# Shaping a minibinder for a HEAT repeat protein

A phenylalanine sits in a loop, flanked by glutamate and serine, beside helices rich in aromatic side chains. It is our landmark on today's target, a HEAT repeat domain-containing protein from Bacillota.

Here is the target: MELIQEYLSLVTDVVFPKEFSEKAYFADFSKEHNRKVTRMRKIAAEIEQKYPELKSEFCKMLSHENAGVRIWVAHHVLEVMNCDKSYRKAALKEIRNQARTDKTANGFGEKVWLKEWYKSHPKDRWI

And here is our starting minibinder, 86 residues long: MTKEELLEKLFETAKDFFETTFSGGEEFGEIPENIVELAKELKKEFSKESKEELKELKEEVENMPESEEKEYALAFLPLFKHVLEN

Co-folded model of the target and the binder:
């Protein structure tokens, strides 16, 4: 419960802005960004390894109203956790949807991610 | 730096950024320090150019033959909008 709330608090502060005019990537702000990203990944790993009873609640954030929440959760479900096939399918669907519809650098980044993901997980193309 | 050198730096930085920050299965979303430094250097070089020179650079990228390199550059350039347009 505390871990889920911490993750949600962090992810709402982590934004891939549409432009570097925001200080998220160029000024010292990127160090704070990376700290939050590292902690979010660590929370997902801790849930997987130590608190498997929290996995269902974590994966339900794939349906969150905020697209930023959904995309980060989707990546961690696939990359860090061993979730049920239905959750893995939902996570890949979210990434494919954002790769298709988000015309910013973030959407293009998701296309790059998918290309690399399918090379190492070829069966995921079918789910 | 020359326009050719600036374009080469743009292509290399864009490729490195997307392929490291959006790496499939590893550290999604983290921006390595070396990529941050490359982007800062690129922003600095863009800031030395006039508005007309930056517009010509953007148009040159837009007019390239279709390639993966072009796609990466076109996706990356909007992240510098505040420098490129004003």
């Amino acid at each position: 419960m505390e871990l889920i709330q911490e993750y949600l608090s962090l992810v709402t502060d982590v934004v891939f802005p549409k432009e570097f005019s925001e200080k998220a990537y160029f000024a010292d702000f990127s160090k704070e960004h990376n700290r939050k990203v590292t902690r979010m990944r660590k929370i997902a790993a801790e849930i997987e390894q130590k608190y498997p009873e929290l996995k269902s609640e974590f994966c339900k954030m794939l349906s969150h109203e905020n697209a930023g929440v959904r995309i980060w959760v989707a990546h961690h479900v696939l990359e860090v956790m061993n979730c049920d096939k239905s959750y893995r399918k939902a996570a890949l669907k979210e990434i494919r949807n954002q790769a298709r519809t988000d015309k910013t650098a973030n959407g293009f980044g998701e296309k790059v991610w998918l290309k690399e993901w399918y090379k190492s997980h070829p069966k995921d193309r079918w789910i | 730096m020359t326009k050719e050198e600036l374009l080469e730096k743009l292509f290399e930085t864009a490729k490195d950024f997307f392929e490291t920050t959006f790496s499939g299965g590893e550290e999604f979303g983290e921006i390595p320090e070396n990529i941050v430094e490359l982007a800062k250097e690129l922003k600095k070089e863009f800031s030395k150019e006039s508005k007309e020179e930056l517009k010509e650079l953007k148009e040159e990228v837009e007019n390239m033959p279709e390639s993966e390199e072009k796609e990466y550059a076109l996706a990356f350039l909007p992240l510098f909008k505040h420098v490129l347009e004003n």

Every structure and binding effect we discuss is computed, and none is an experimental finding.

Our landmark is target Phe20. Binder helices 1 and 4 meet it and the patch around target Phe108, helix 2 rests on target Phe26, and a binder loop runs past target Trp113 and His33. Each round starts from the best design so far, which we call the baseline.

## Round 1: Phe17Leu/Ile31Lys/Phe76Tyr/Leu79Ile

We begin with Phe17Leu/Ile31Lys/Phe76Tyr/Leu79Ile, a large predicted loss. In the baseline, binder Phe17, Phe76 and Leu79 all touch target Phe20. Disturbing that hydrophobic cluster may be costly, but the variant cannot be placed reliably, and we cannot blame any one change.

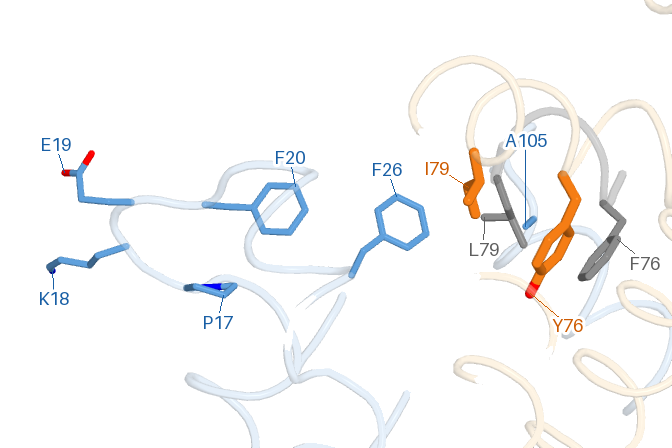
Binder Leu79Ile/Phe76Tyr near target Phe20 and Phe26, with old side chains gray, new ones orange and target residues blue. Only one of the repeated predictions is pictured each time, with dashes for its possible hydrogen bonds; the discussion ignores those that don't recur across predictions.

## Round 2: Ala39Val/Lys43Ile/Ala75Ser/Leu79Lys

With Ala39Val/Lys43Ile/Ala75Ser/Leu79Lys, predicted affinity falls sharply. Binder Ala75 and Leu79 normally lie against target Phe108 and Phe20, respectively. Polar replacements plausibly suit those rings poorly, though we have no trustworthy arrangement to inspect.

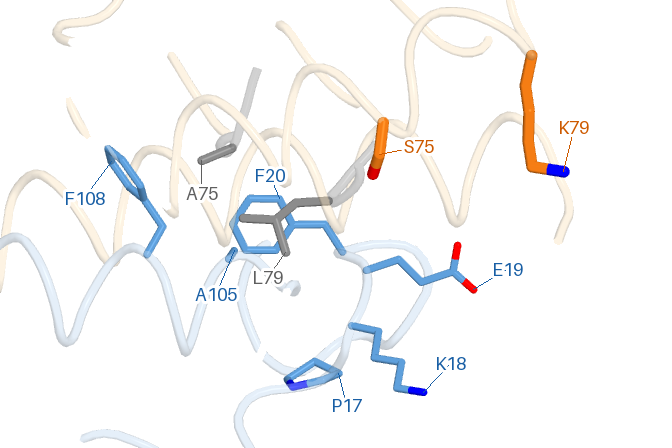
Binder Leu79Lys/Ala75Ser, overlaid on the baseline pose, near target Phe20 and Phe108.

## Round 3: Glu27Ser/Pro78Gln

Glu27Ser/Pro78Gln leaves predicted affinity essentially unchanged. Binder Gln78 gains hydrogen bonds to the backbone of target Lys103 and Ala105, while the binder loses some packing against target Asn106 and Glu110. These effects may cancel, and we keep the baseline.

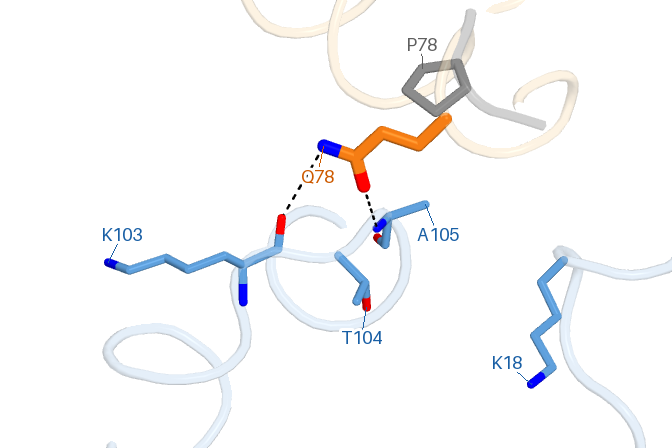
Binder Pro78Gln beside target Lys103, Thr104 and Ala105.

## Round 4: Phe22Met/Phe76Ile/Leu79Phe/Lys81Glu

The calculation strongly disfavors Phe22Met/Phe76Ile/Leu79Phe/Lys81Glu. The binder gives up a ring that covers target Gly109, and an acid replaces its lysine beside target Glu19. Either could matter, as could repacking around target Phe20, but the new binding geometry is uncertain.

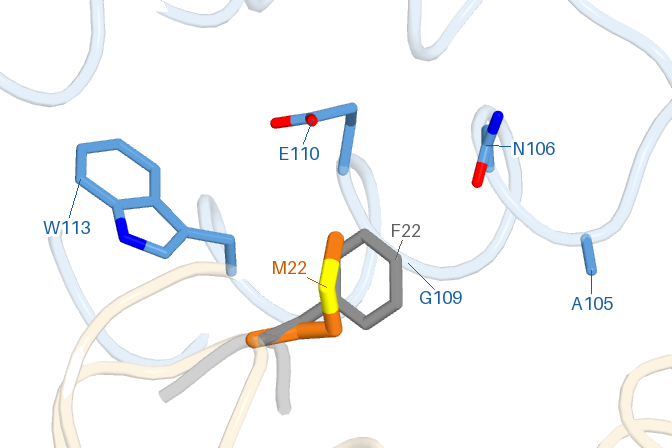
Binder Phe22Met near target Asn106, Gly109 and Glu110.

## Round 5: Glu27Asn

Glu27Asn is expected to help, and it enters the baseline. Binder Glu27 only grazes target Arg41, and the asparagine has no stable partner. Binder Phe28 trades target Glu110 for Glu79, and a hydrogen bond to target Trp113 disappears. These contacts do not readily explain the gain.

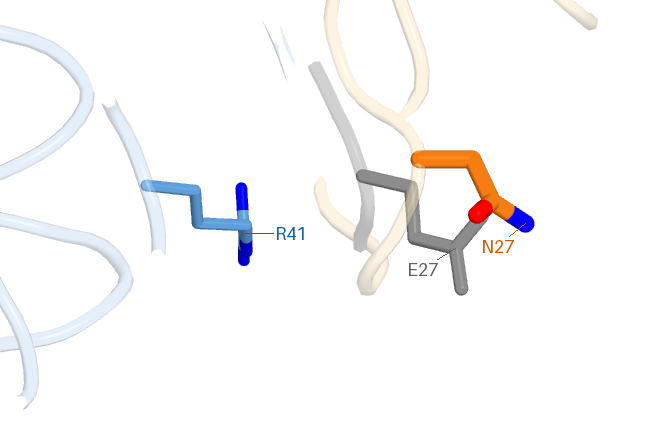
Binder Glu27Asn with target Arg41.

## Round 6: Gly24Ser/Lys43Leu

Predicted affinity rises with Gly24Ser/Lys43Leu, so we carry both forward. Both old residues make only glancing contact. Now binder Ser24 nestles against target Trp113 and Trp117, and its backbone hydrogen-bonds to target Glu116. Binder Leu43 brings a nonpolar side chain to target Ser21 and Phe26. Either closer fit could account for the gain.

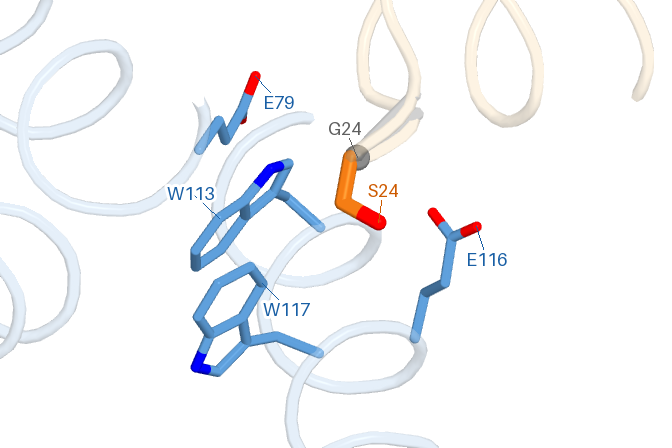
Binder Gly24Ser among target Trp113, Glu116 and Trp117.

## Round 7: Glu71Ile/Ala75Ile

Under Glu71Ile/Ala75Ile, the modelled interface deteriorates badly. Both original residues touch target Phe108. Binder Ile71 still does, but Ile75 meets target Phe20 and Tyr25 instead, and the whole binder shifts. Perhaps the original arrangement has no room for these branched side chains.

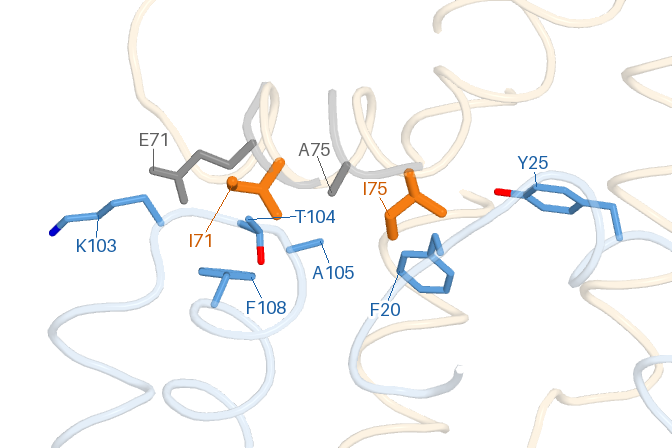
Binder Ala75Ile/Glu71Ile near target Phe20, Tyr25 and Phe108, with the baseline overlaid on the new pose.

## Round 8: Glu26Asp/Gly29Glu

Glu26Asp/Gly29Glu is expected to hurt considerably. In the baseline, these binder positions hydrogen-bond through their backbones to target Arg41 and His33, respectively. Glycine may permit a loop shape that glutamate resists, but the changes come together and yield no dependable complex.

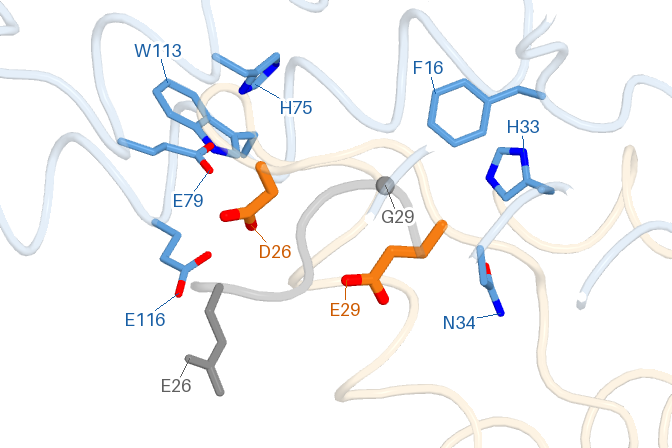
Binder Gly29Glu/Glu26Asp, overlaid on the baseline pose, near target His33, Asn34 and Glu79.

## Round 9: Glu26Gly/Glu69Gln/Phe76Leu/Phe80Tyr

Next comes Glu26Gly/Glu69Gln/Phe76Leu/Phe80Tyr, a predicted gain, and all four join the baseline. Binder Gly26 keeps the backbone bond to target Arg41, binder Leu76 and Tyr80 stay against target Phe20, and binder Gln69 has no lasting target contact.

Elsewhere, binder Ser24 adds a hydrogen bond to target Glu116, while binder Gly25 and Glu30 lose theirs to target Arg41 and Thr38. The loop may settle more comfortably, though no single change can take the credit.

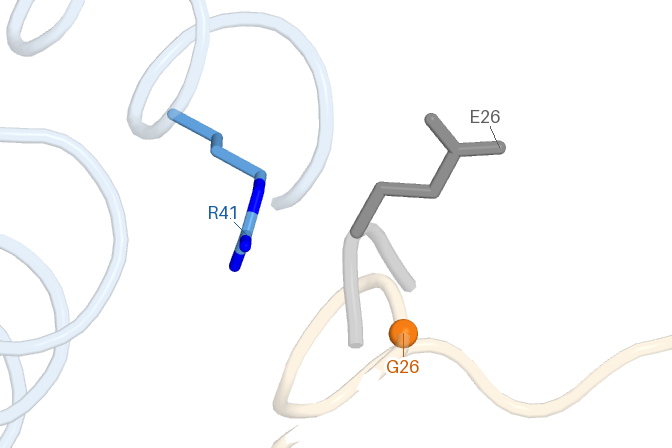
Binder Glu26Gly beside target Arg41.

## Round 10: Phe17Trp

Phe17Trp alone brings a steep predicted loss. Binder Phe17 belongs to the cluster around target Phe20, and with tryptophan the binder finds no convincing placement. The larger ring probably crowds that cluster.

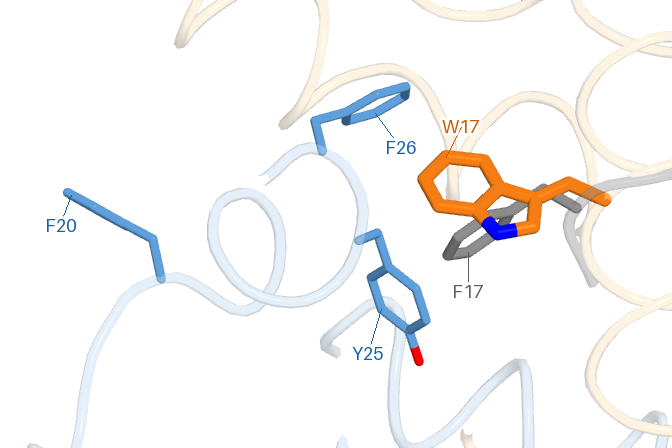
Binder Phe17Trp near target Phe20, Tyr25 and Phe26.

## Round 11: Ala75Phe

Ala75Phe is heavily disfavored by the calculation. The alanine touches target Phe108, whereas the new ring meets target Ala105, and binder Tyr72 loses target Val112. Together with round 7, this suggests that the position needs a small side chain.

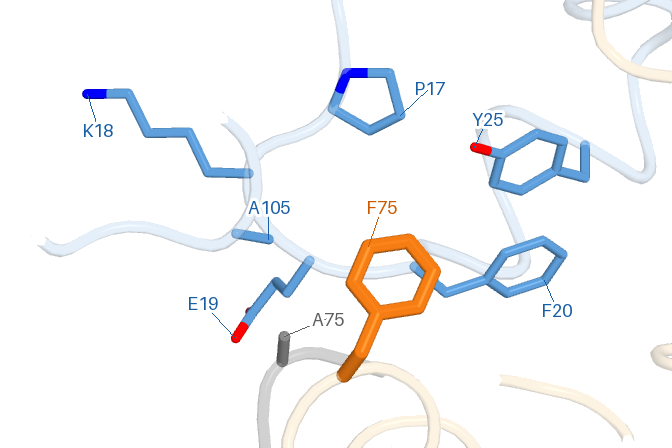
Binder Ala75Phe near target Phe20 and Ala105, with the baseline overlaid on the new pose.

## Round 12: Ser23Phe/Ile31Leu/Met64Glu/His82Asn

When we make Ser23Phe/Ile31Leu/Met64Glu/His82Asn, predicted affinity falls a long way. Binder Phe23 reaches target Trp113, Glu116 and Trp117, but its neighbour Ser24 loses its Trp113 contact and its backbone bond to Glu116. Binder Asn82 also lacks the histidine's bond to the backbone of target Phe20. The added packing may not repay those losses.

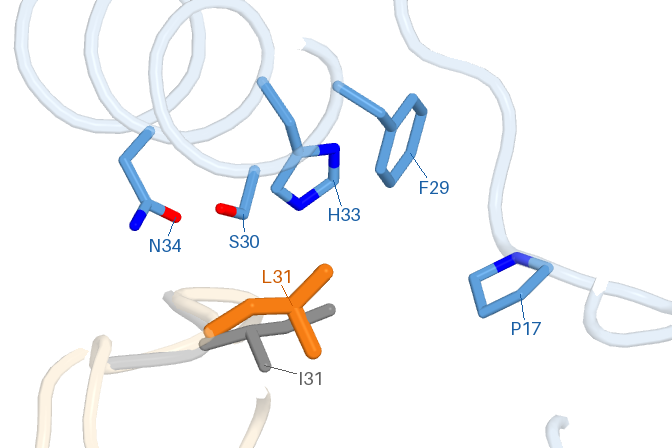
Binder Ile31Leu beside target Phe29, His33 and Asn34.

## Round 13: Phe18Tyr

Phe18Tyr is expected to hurt a great deal. Either ring covers target Ala105, Phe108 and Gly109, yet with tyrosine, binder Phe17 and Ala39 lose target Phe20, and binder Thr21 loses target Phe16. Accommodating the hydroxyl may disturb packing some distance away.

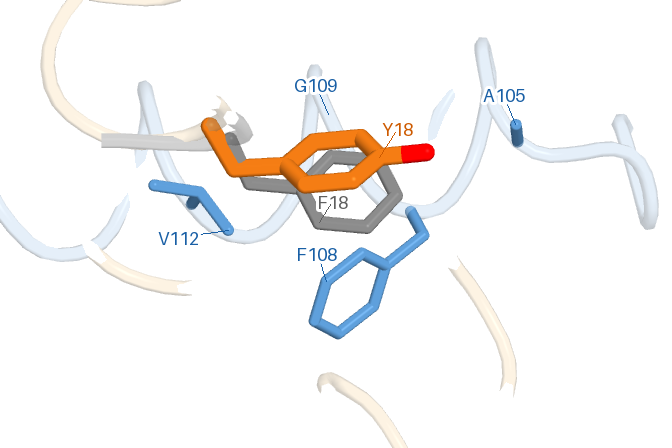
Binder Phe18Tyr against target Ala105, Phe108 and Gly109.

## Round 14: Leu43Val/Leu79Arg

For Leu43Val/Leu79Arg, the predicted loss is large. Binder Val43 touches target Phe20 in place of Ser21 and Phe26. Binder Arg79 gains hydrogen bonds to target Pro17 and Asn106 but gives up packing against target Glu19 and Ala105. Burying a charge may cost more than those bonds return, although the valine could also contribute.

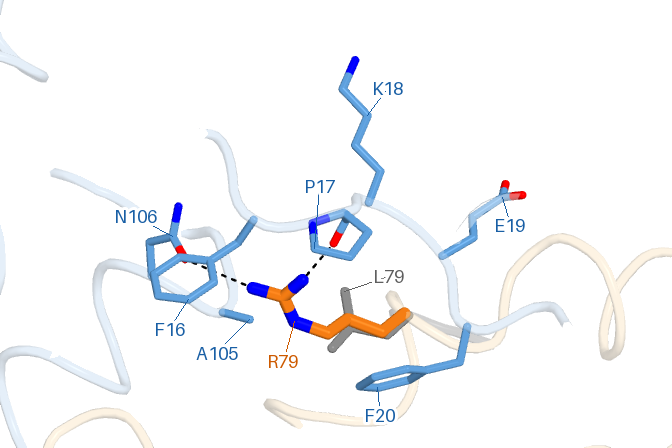
Binder Leu79Arg among target Pro17, Phe20 and Asn106.

## Round 15: Tyr72Gln

The modelled interface deteriorates markedly with Tyr72Gln. Binder Tyr72 spans target Phe108 and Val112, while glutamine reaches only Phe108. A broad ring seems better suited to covering this hydrophobic patch.

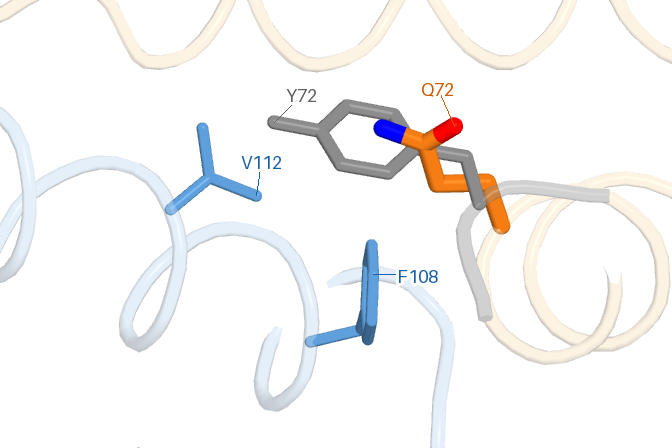
Binder Tyr72Gln with target Phe108 and Val112.

## Round 16: Pro32Arg/Glu37Ala

Pro32Arg/Glu37Ala gives a major predicted loss. Binder Pro32 merely brushes target Asn34, binder Glu37 has no regular target partner, and the variant's placement is unresolved. Contacts explain little here, though proline may help hold the loop in shape.

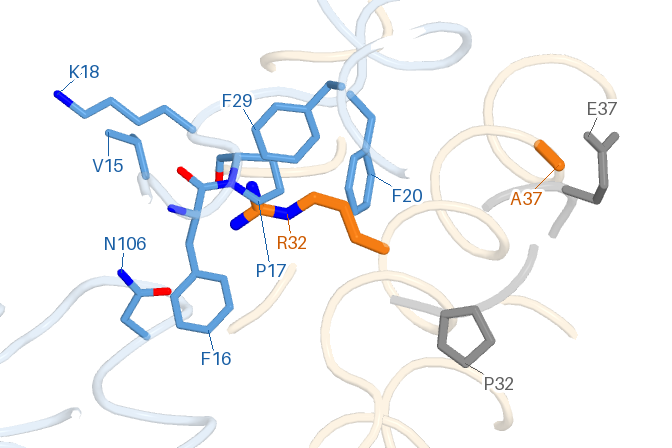
Binder Pro32Arg/Glu37Ala, overlaid on the baseline pose, with target Phe16, Pro17 and Phe20.

## Round 17: Tyr80Ile

With Tyr80Ile, predicted affinity falls substantially. Binder Tyr80 rests on target Phe20, whereas isoleucine makes no sustained contact, and neighbouring binder Leu79 loses target Lys18 and Glu19. Since phenylalanine also reaches Phe20 from here, the length of an aromatic side chain probably matters.

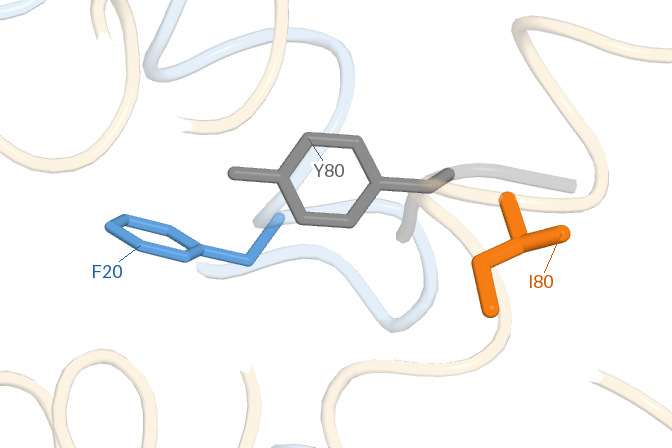
Binder Tyr80Ile beside target Phe20.

## What this target wants

Our best design is the baseline from round 9, carrying Gly24Ser/Glu26Gly/Glu27Asn/Lys43Leu/Glu69Gln/Phe76Leu/Phe80Tyr. It shows a large predicted gain over the start, and its interface is modelled with confidence.

Its sequence is: MTKEELLEKLFETAKDFFETTFSSGGNFGEIPENIVELAKELLKEFSKESKEELKELKEEVENMPESEQKEYALALLPLYKHVLEN

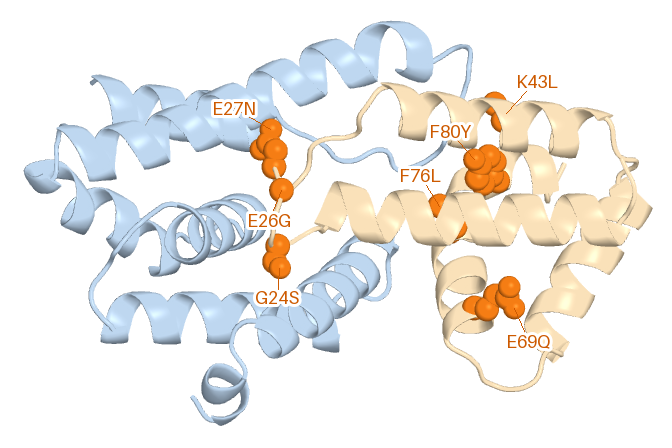
The final complex, with the target pale blue, the binder pale orange and side chains that differ from the start as orange spheres.

The predictions favor a closely fitted hydrophobic cradle for target Phe20, built from binder Phe17, Leu76, Leu79 and an aromatic ring at position 80. Binder Leu79 and His82 also hydrogen-bond to that target residue's backbone. Every replacement of Leu79 is disfavored, though always alongside other changes.

Around target Phe108, the calculation prefers binder Phe18 without a hydroxyl, the broad ring of Tyr72 and a small Ala75. It also favors the pairing of binder Leu43, against target Phe26, with binder Ser24, against target Trp113 and Glu116. In the binder loop, asparagine is preferred to glutamate at 27, Phe28 lies among the target's aromatic rings, and positions 26, 29 and 31 supply backbone hydrogen bonds.

The predictions argue against extra bulk at binder positions 17, 18 and 75, and against removing the rings at 72 and 80. More tentatively, they discourage a positive charge at binder position 79 and the loss of the loop's Gly29 or Pro32.